Mutations in a nanobody against an Ustilago NAD(P)-binding protein

The target was an NAD(P)-binding domain-containing protein from an unclassified Ustilago.

Target sequence: MSSTPLSIFVIRGHGKVALHFTRQAAARGHKIFSMIRQPEHASDLPSGPTSDSVQPVIASLEQSSVSDIASLFTKYSPNIILFSAGAGGKGGPERTKTVDEHGAIKVFDVFKLLS

Starting nanobody, numbered sequentially along the chain: QVQLVESGGGLVQAGGSLRLSCAVSGRTSNIYNMGWFRQAPGKEREFVATIIPIVDFTLYADSVKGRFTISRDTAKNMVFLQMNSLKIEDTALYYCAVSQGSIIFDLPGPGNYDYWGQGTQVTVSS

Predicted complex (target, then binder):
């Protein structure tokens, strides 16, 4: 496919799958907005061709309202939103499943509002 | 209105290799996620591998990592699964699947995928 850069918003950007995705996407010249809960995790984010290739966005999906999340998507206007639900978050499998389910509902509700 | 047709299945001896192909046709715009799943008799459909073609990002189930490779041909709307070092437990009906749209959610989950093929049988004998 063509090399046209995309803008990708990655929810739970400090997750293992998310970091792997971000590294590959940034290396190909895409712009990544990586949503992370804790500012200190920004240093764990991969680098890309420029200092702007990967940009941390400090926010918590769990503690943000639908309106807050909608504002982020409006502000950054991504082409693609990646939410990789994964096993192995803090608190074990049951906590990870419950948090990811609630977060996913929020993301879909935001999409309904913006459409 | 996306159609998926798998091919390349068959009978193979343990330790052998097979290459599965999936031809994707129809309204293929905004397909951002393509994957392979498998289902053995009496078991739930399980995730095998997925690719996000725009960035060539790949993700594999732990059970196949290092042995299977997902890839694609952008020009022909094809996705492939190269299966090496096959084991008896790899015996299953293999399905190709795609998701369409701007949100990529739960990559290993079958609920993320909008269109599915009929499957191609892979049988590994000892």
């Amino acid at each position: 496919m063509s090399s046209t850069p995309l803008s990708i918003f990655v929810i739970r950007g400090h997750g293992k799958v998310a970091l792997h995705f971000t590294r590959q996407a940034a290396a190909r010249g895409h712009k990544i907005f990586s949503m992370i809960r804790q500012p200190e995790h920004a240093s764990d984010l991969p680098s890309g061709p420029t200092s702007d290739s990967v940009q941390p966005v400090i926010a918590s999906l769990e503690q943000s309202s639908v309106s807050d999340i909608a504002s982020l998507f409006t502000k950054y206007s991504p082409n693609i939103i990646l939410f990789s639900a994964g096993a192995g978050g803090k608190g074990g499998p049951e906590r990870t499943k419950t948090v990811d389910e609630h977060g996913a509902i929020k993301v879909f509700d935001v999409f309904k509002l913006l459409s | 209105q996306v159609q998926l047709v798998e091919s390349g299945g068959g009978l193979v001896q343990a330790g052998g290799s097979l290459r599965l192909s999936c031809a994707v046709s129809g309204r293929t715009s905004n397909i951002y996620n393509m994957g392979w799943f498998r289902q053995a008799p009496g078991k739930e459909r399980e995730f095998v591998a997925t690719i996000i073609p725009i960035v060539d990002f790949t993700l594999y189930a732990d059970s196949v990592k290092g042995r299977f490779t997902i890839s694609r041909d952008t020009a022909k709307n094809m996705v492939f699964l190269q299966m090496n070092s096959l084991k008896i437990e790899d015996t299953a009906l293999y399905y190709c699947a795609v998701s369409q749209g701007s949100i990529i959610f739960d990559l290993p989950g079958p609920g993320n995928y909008d269109y599915w093929g009929q499957g191609t049988q892979v049988t590994v004998s000892s």

All structures and outcomes here came from computational prediction, and none was measured in an assay.

The first variant combined I54A in CDR2 with D106F in CDR3, and was expected to bind about as well as its parent, the starting nanobody. I54 had packed against target L6 and I80, which alanine only grazed. F106 kept the backbone hydrogen bond to target F83, added one to A85 and reached V17. The pose shifted, making and breaking contacts elsewhere, so gains and losses may have cancelled. Neither mutation was kept.

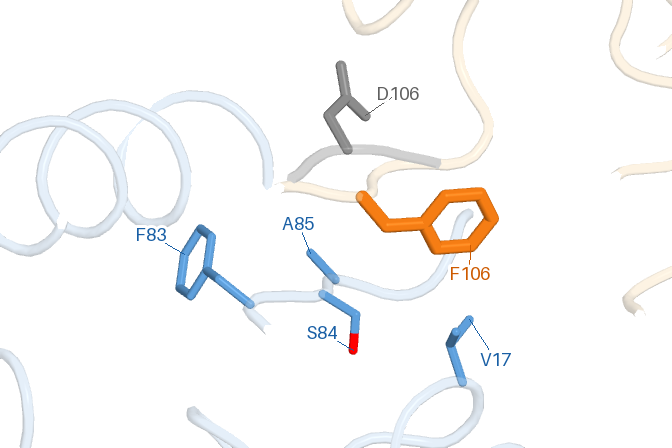
D106F beside target V17, F83, S84 and A85, with the old side chain in gray, the new one in orange and target residues in blue. These views use one predicted model apiece and draw its polar contacts as dashes; the text follows the consensus of the predictions, so the two can differ.

F57N, in CDR2, was predicted to be unfavorable for binding. In the parent, F57 lay against H20, F21 and Q24 on a target helix. The variant could not be placed reliably on the target, perhaps because a small polar amide could not cover the surface that the ring had covered.

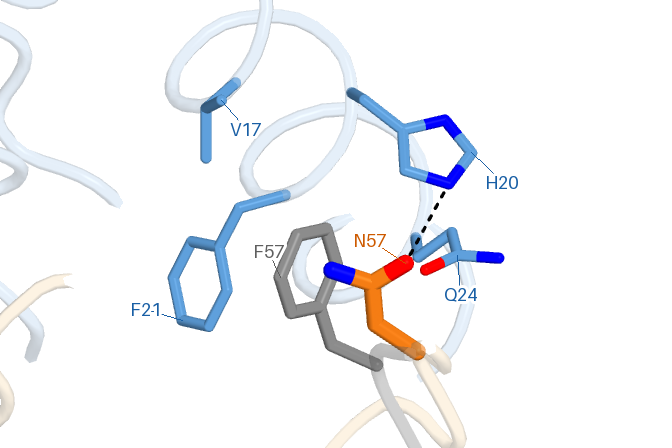
F57N beside target V17, H20, F21 and Q24.

Modelled binding strength for F57S seemed lower than for the parent. Serine, smaller still, also left the pose uncertain. Together, the two substitutions suggested that the helix around target F21 needed a large nonpolar partner, and F57 stayed.

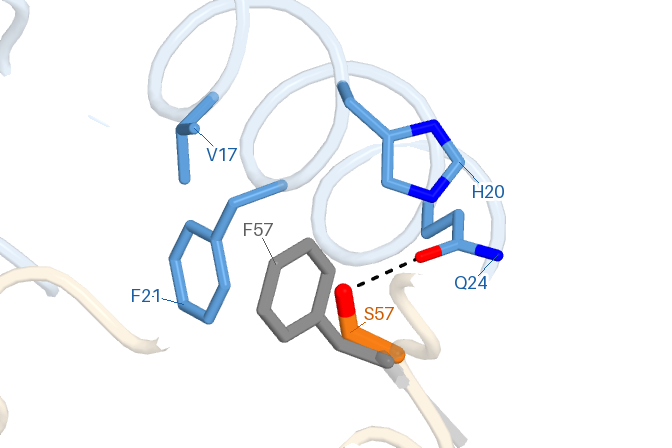
F57S beside target V17, H20, F21 and Q24.

The F105V variant, mutated in CDR3, was expected to bind as well as the parent. F105 had touched target F83, A104 and F108. Valine lost A104 but still met the aromatic residues, which apparently sufficed. The parent was unchanged.

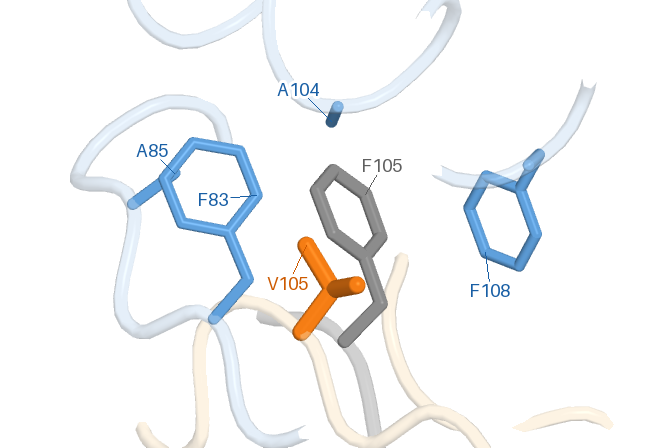
F105V among target F83, A85, A104 and F108.

F105M was computed to be neutral for binding and was not adopted. The flexible methionine reached target F83, A104 and F108, just as phenylalanine had. Position 105 therefore seemed to accept hydrophobic side chains of several shapes.

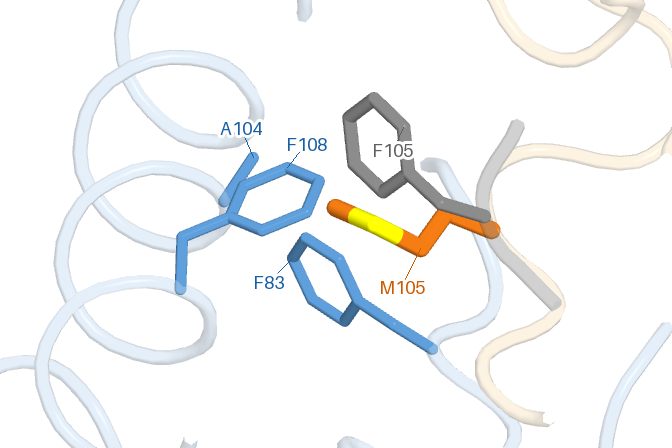
F105M among target F83, A104 and F108.

With I52R in CDR2 and I104A in CDR3 together, predicted binding strength fell below the parent's. Binder I52 had rested on target F21. Binder I104 had lain against I80 and L82 of a target strand, pairing its backbone with I81 and F83. No dependable pose emerged for the variant. Either a charge at a nonpolar contact or lost bulk along the strand could have been responsible, and both mutations were dropped.

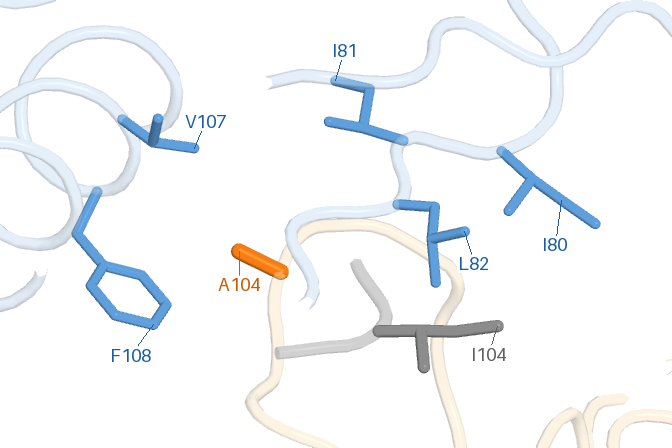
I104A, with the variant laid onto the parent's pose, near target I80, I81, L82, V107 and F108.

The V55W variant, in CDR2, was expected to bind less tightly than the parent. V55 sat among target F21, A25 and H30, with a backbone hydrogen bond to R28. Tryptophan was probably too large for this niche, although its pose was too uncertain to confirm that. Valine was retained.

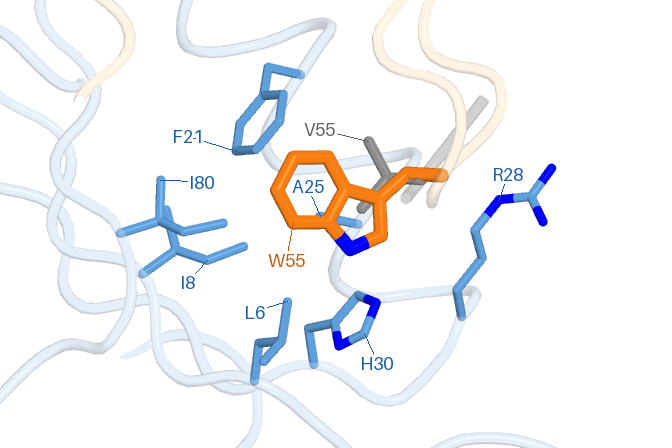
V55W among target L6, I8, F21, A25, R28, H30 and I80.

I54A paired with G101S, in CDR3, was predicted to be favorable for binding. A54 only brushed target L6, H30 and I80, position 101 had no consistent target contact before or after, and binder V55 lost its contact with target A25. The contacts did not explain the gain, and neither mutation was tested alone. This variant became the parent.

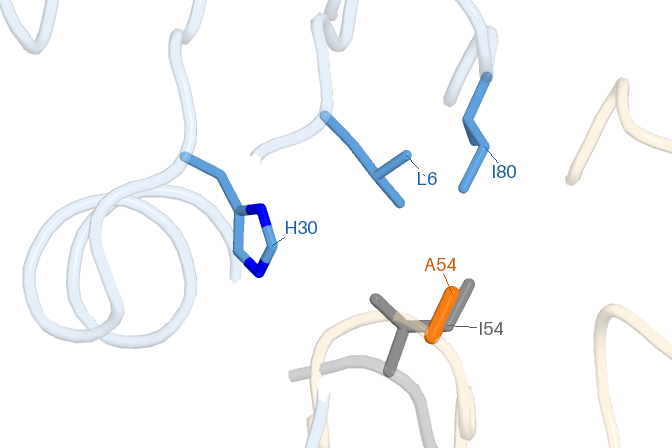
I54A beside target L6, H30 and I80.

For Y32V in CDR1 combined with I104W in CDR3, modelled binding strength seemed far lower than for the parent. Y32 had leaned on target I80, while binder I104 touched target L82 and hydrogen bonded along that strand. The variant had no trustworthy pose. A bulky tryptophan might have disrupted the strand pairing, but loss of the tyrosine ring could also have contributed. Neither was carried forward.

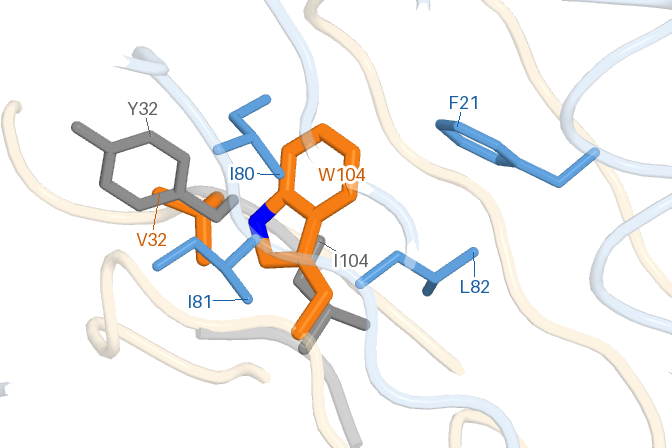
I104W and Y32V, with the variant laid onto the parent's pose, near target F21, I80, I81 and L82.

The I103Y variant, in CDR3, was expected to bind about as tightly as the parent. I103 had fitted against V107, F108 and F111 on a target helix. Tyrosine kept F111 and reached target I81 but gave up V107 and F108, apparently an even trade. Isoleucine stayed.

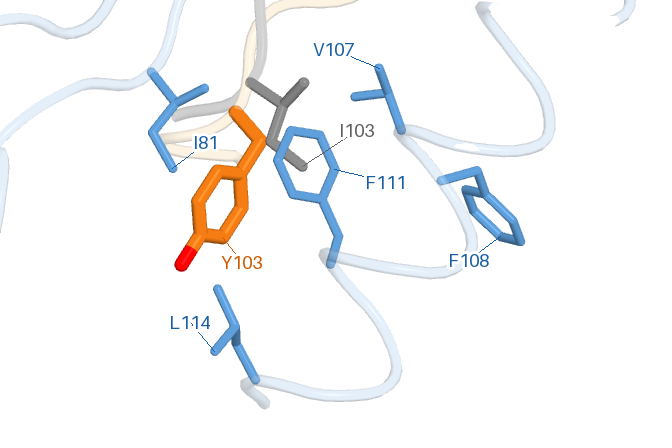
I103Y among target I81, V107, F108, F111 and L114.

I52L was computed to be neutral for binding. Leucine matched isoleucine in size and nonpolar character and met the same target residue, F21, so the exact branching seemed unimportant. The parent was retained.

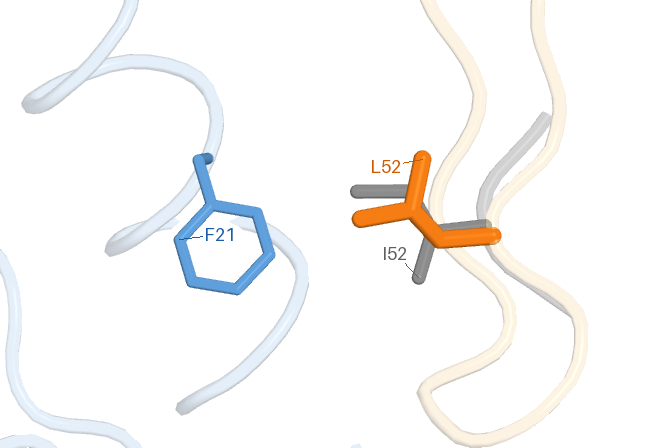
I52L beside target F21.

Predicted binding strength for I103F was higher than for the parent. Phenylalanine held on to target V107, F108 and F111 and added I81 and F83, spanning the hydrophobic surface between helix and strand. Tyrosine had brought no such gain, perhaps because its hydroxyl kept the ring from settling into these nonpolar surroundings. I103F was carried forward.

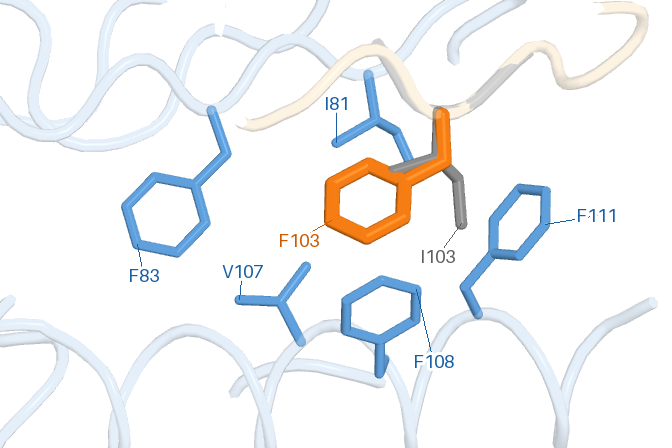
I103F among target I81, F83, V107, F108 and F111.

The P110D variant, in CDR3, was expected to bind as well as the parent. Proline had only skimmed K90 and G91 in a target loop, and aspartate formed no lasting contact, despite the nearby lysine. The position appeared peripheral, and the mutation was not kept.

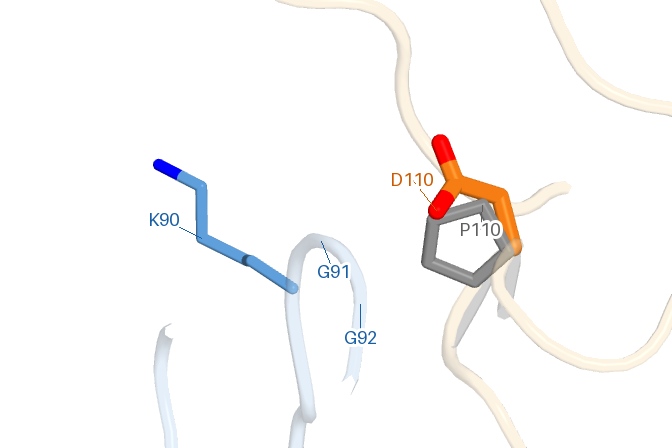
P110D near target K90, G91 and G92.

F103A was predicted to be unfavorable for binding. Alanine retained target F111 but lost I81, F83, V107 and F108, and neighboring binder I104 lost its contact with target I80. A methyl group probably left this hydrophobic site largely empty, and F103 stayed.

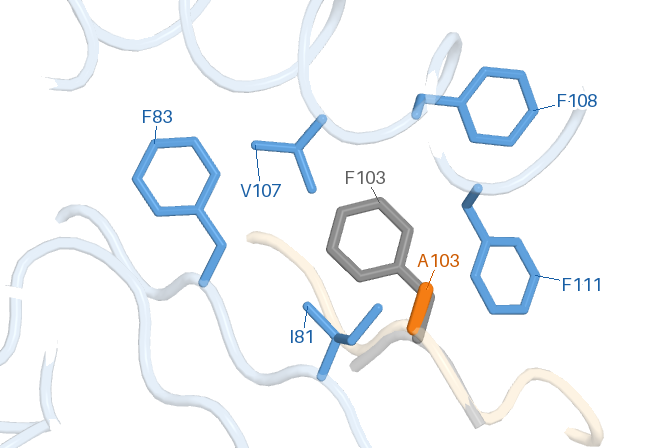
F103A among target I81, F83, V107, F108 and F111.

Modelled binding strength for L107S, in CDR3, was far higher than for the parent. L107 had made a backbone hydrogen bond to target S84, whereas S107 paired its backbone with that of G91 in a target loop. The pose shifted, with effects reaching CDR2. Binder A54 gained a backbone hydrogen bond to target H30, V55 exchanged target H30 for Q24, and F57 reached target V17, while D56 stopped packing against target R28 but retained a salt bridge to it. Removing a bulky side chain with no steady packing partner may have let the nanobody seat itself better. L107S was kept.

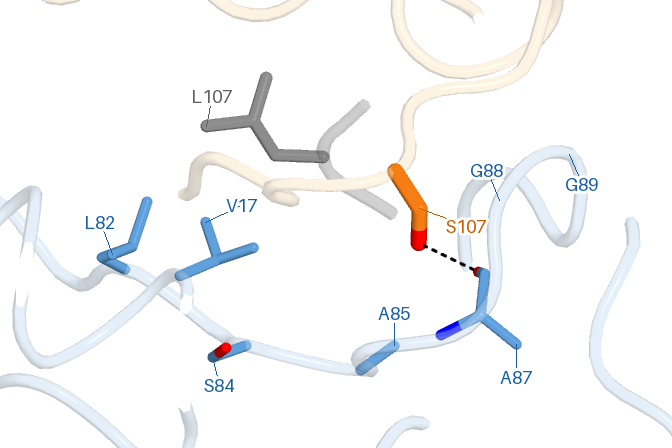
L107S near target V17, L82, S84, A85, A87, G88 and G89.

The best design overall carried I54A, G101S, I103F and L107S, and was predicted to bind far better than the starting nanobody, with a confidently modelled interface.

Final sequence: QVQLVESGGGLVQAGGSLRLSCAVSGRTSNIYNMGWFRQAPGKEREFVATIIPAVDFTLYADSVKGRFTISRDTAKNMVFLQMNSLKIEDTALYYCAVSQSSFIFDSPGPGNYDYWGQGTQVTVSS

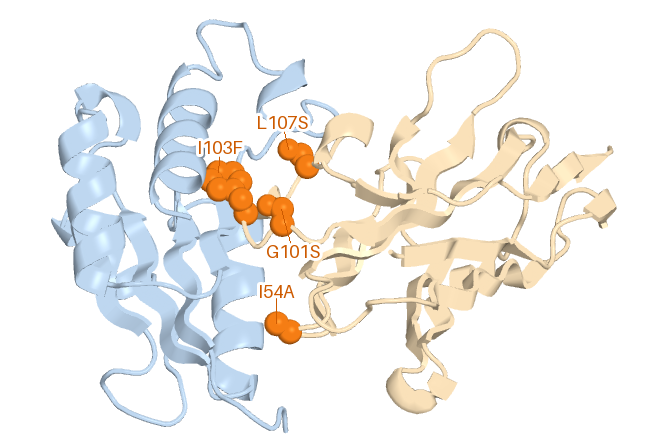
The whole final complex, with the target in pale blue, the binder in pale orange and the side chains that differ from the start as orange spheres.

The predictions favored a binder whose CDR3 ran along the target strand, with backbone hydrogen bonds from S102, I104 and D106 to target I81 and F83. Position 103 did best with phenylalanine, filling the space between that strand and the helix bearing target F108 and F111. Position 107 did much better with small, polar serine than with leucine, while position 105 accepted phenylalanine, valine or methionine. In CDR2, the predictions favored nonpolar cover for target F21: isoleucine or leucine at 52, a compact valine at 55 and phenylalanine at 57, with D56 alongside pairing with target R28. Binder A54 and S101 were supported only as a pair.

The changes to avoid, by these predictions, were small polar residues at 57, tryptophan at 55 and alanine at 103. Keeping binder I104 and Y32 against the strand and leaving position 52 uncharged also looked prudent, although that evidence came only from double mutations.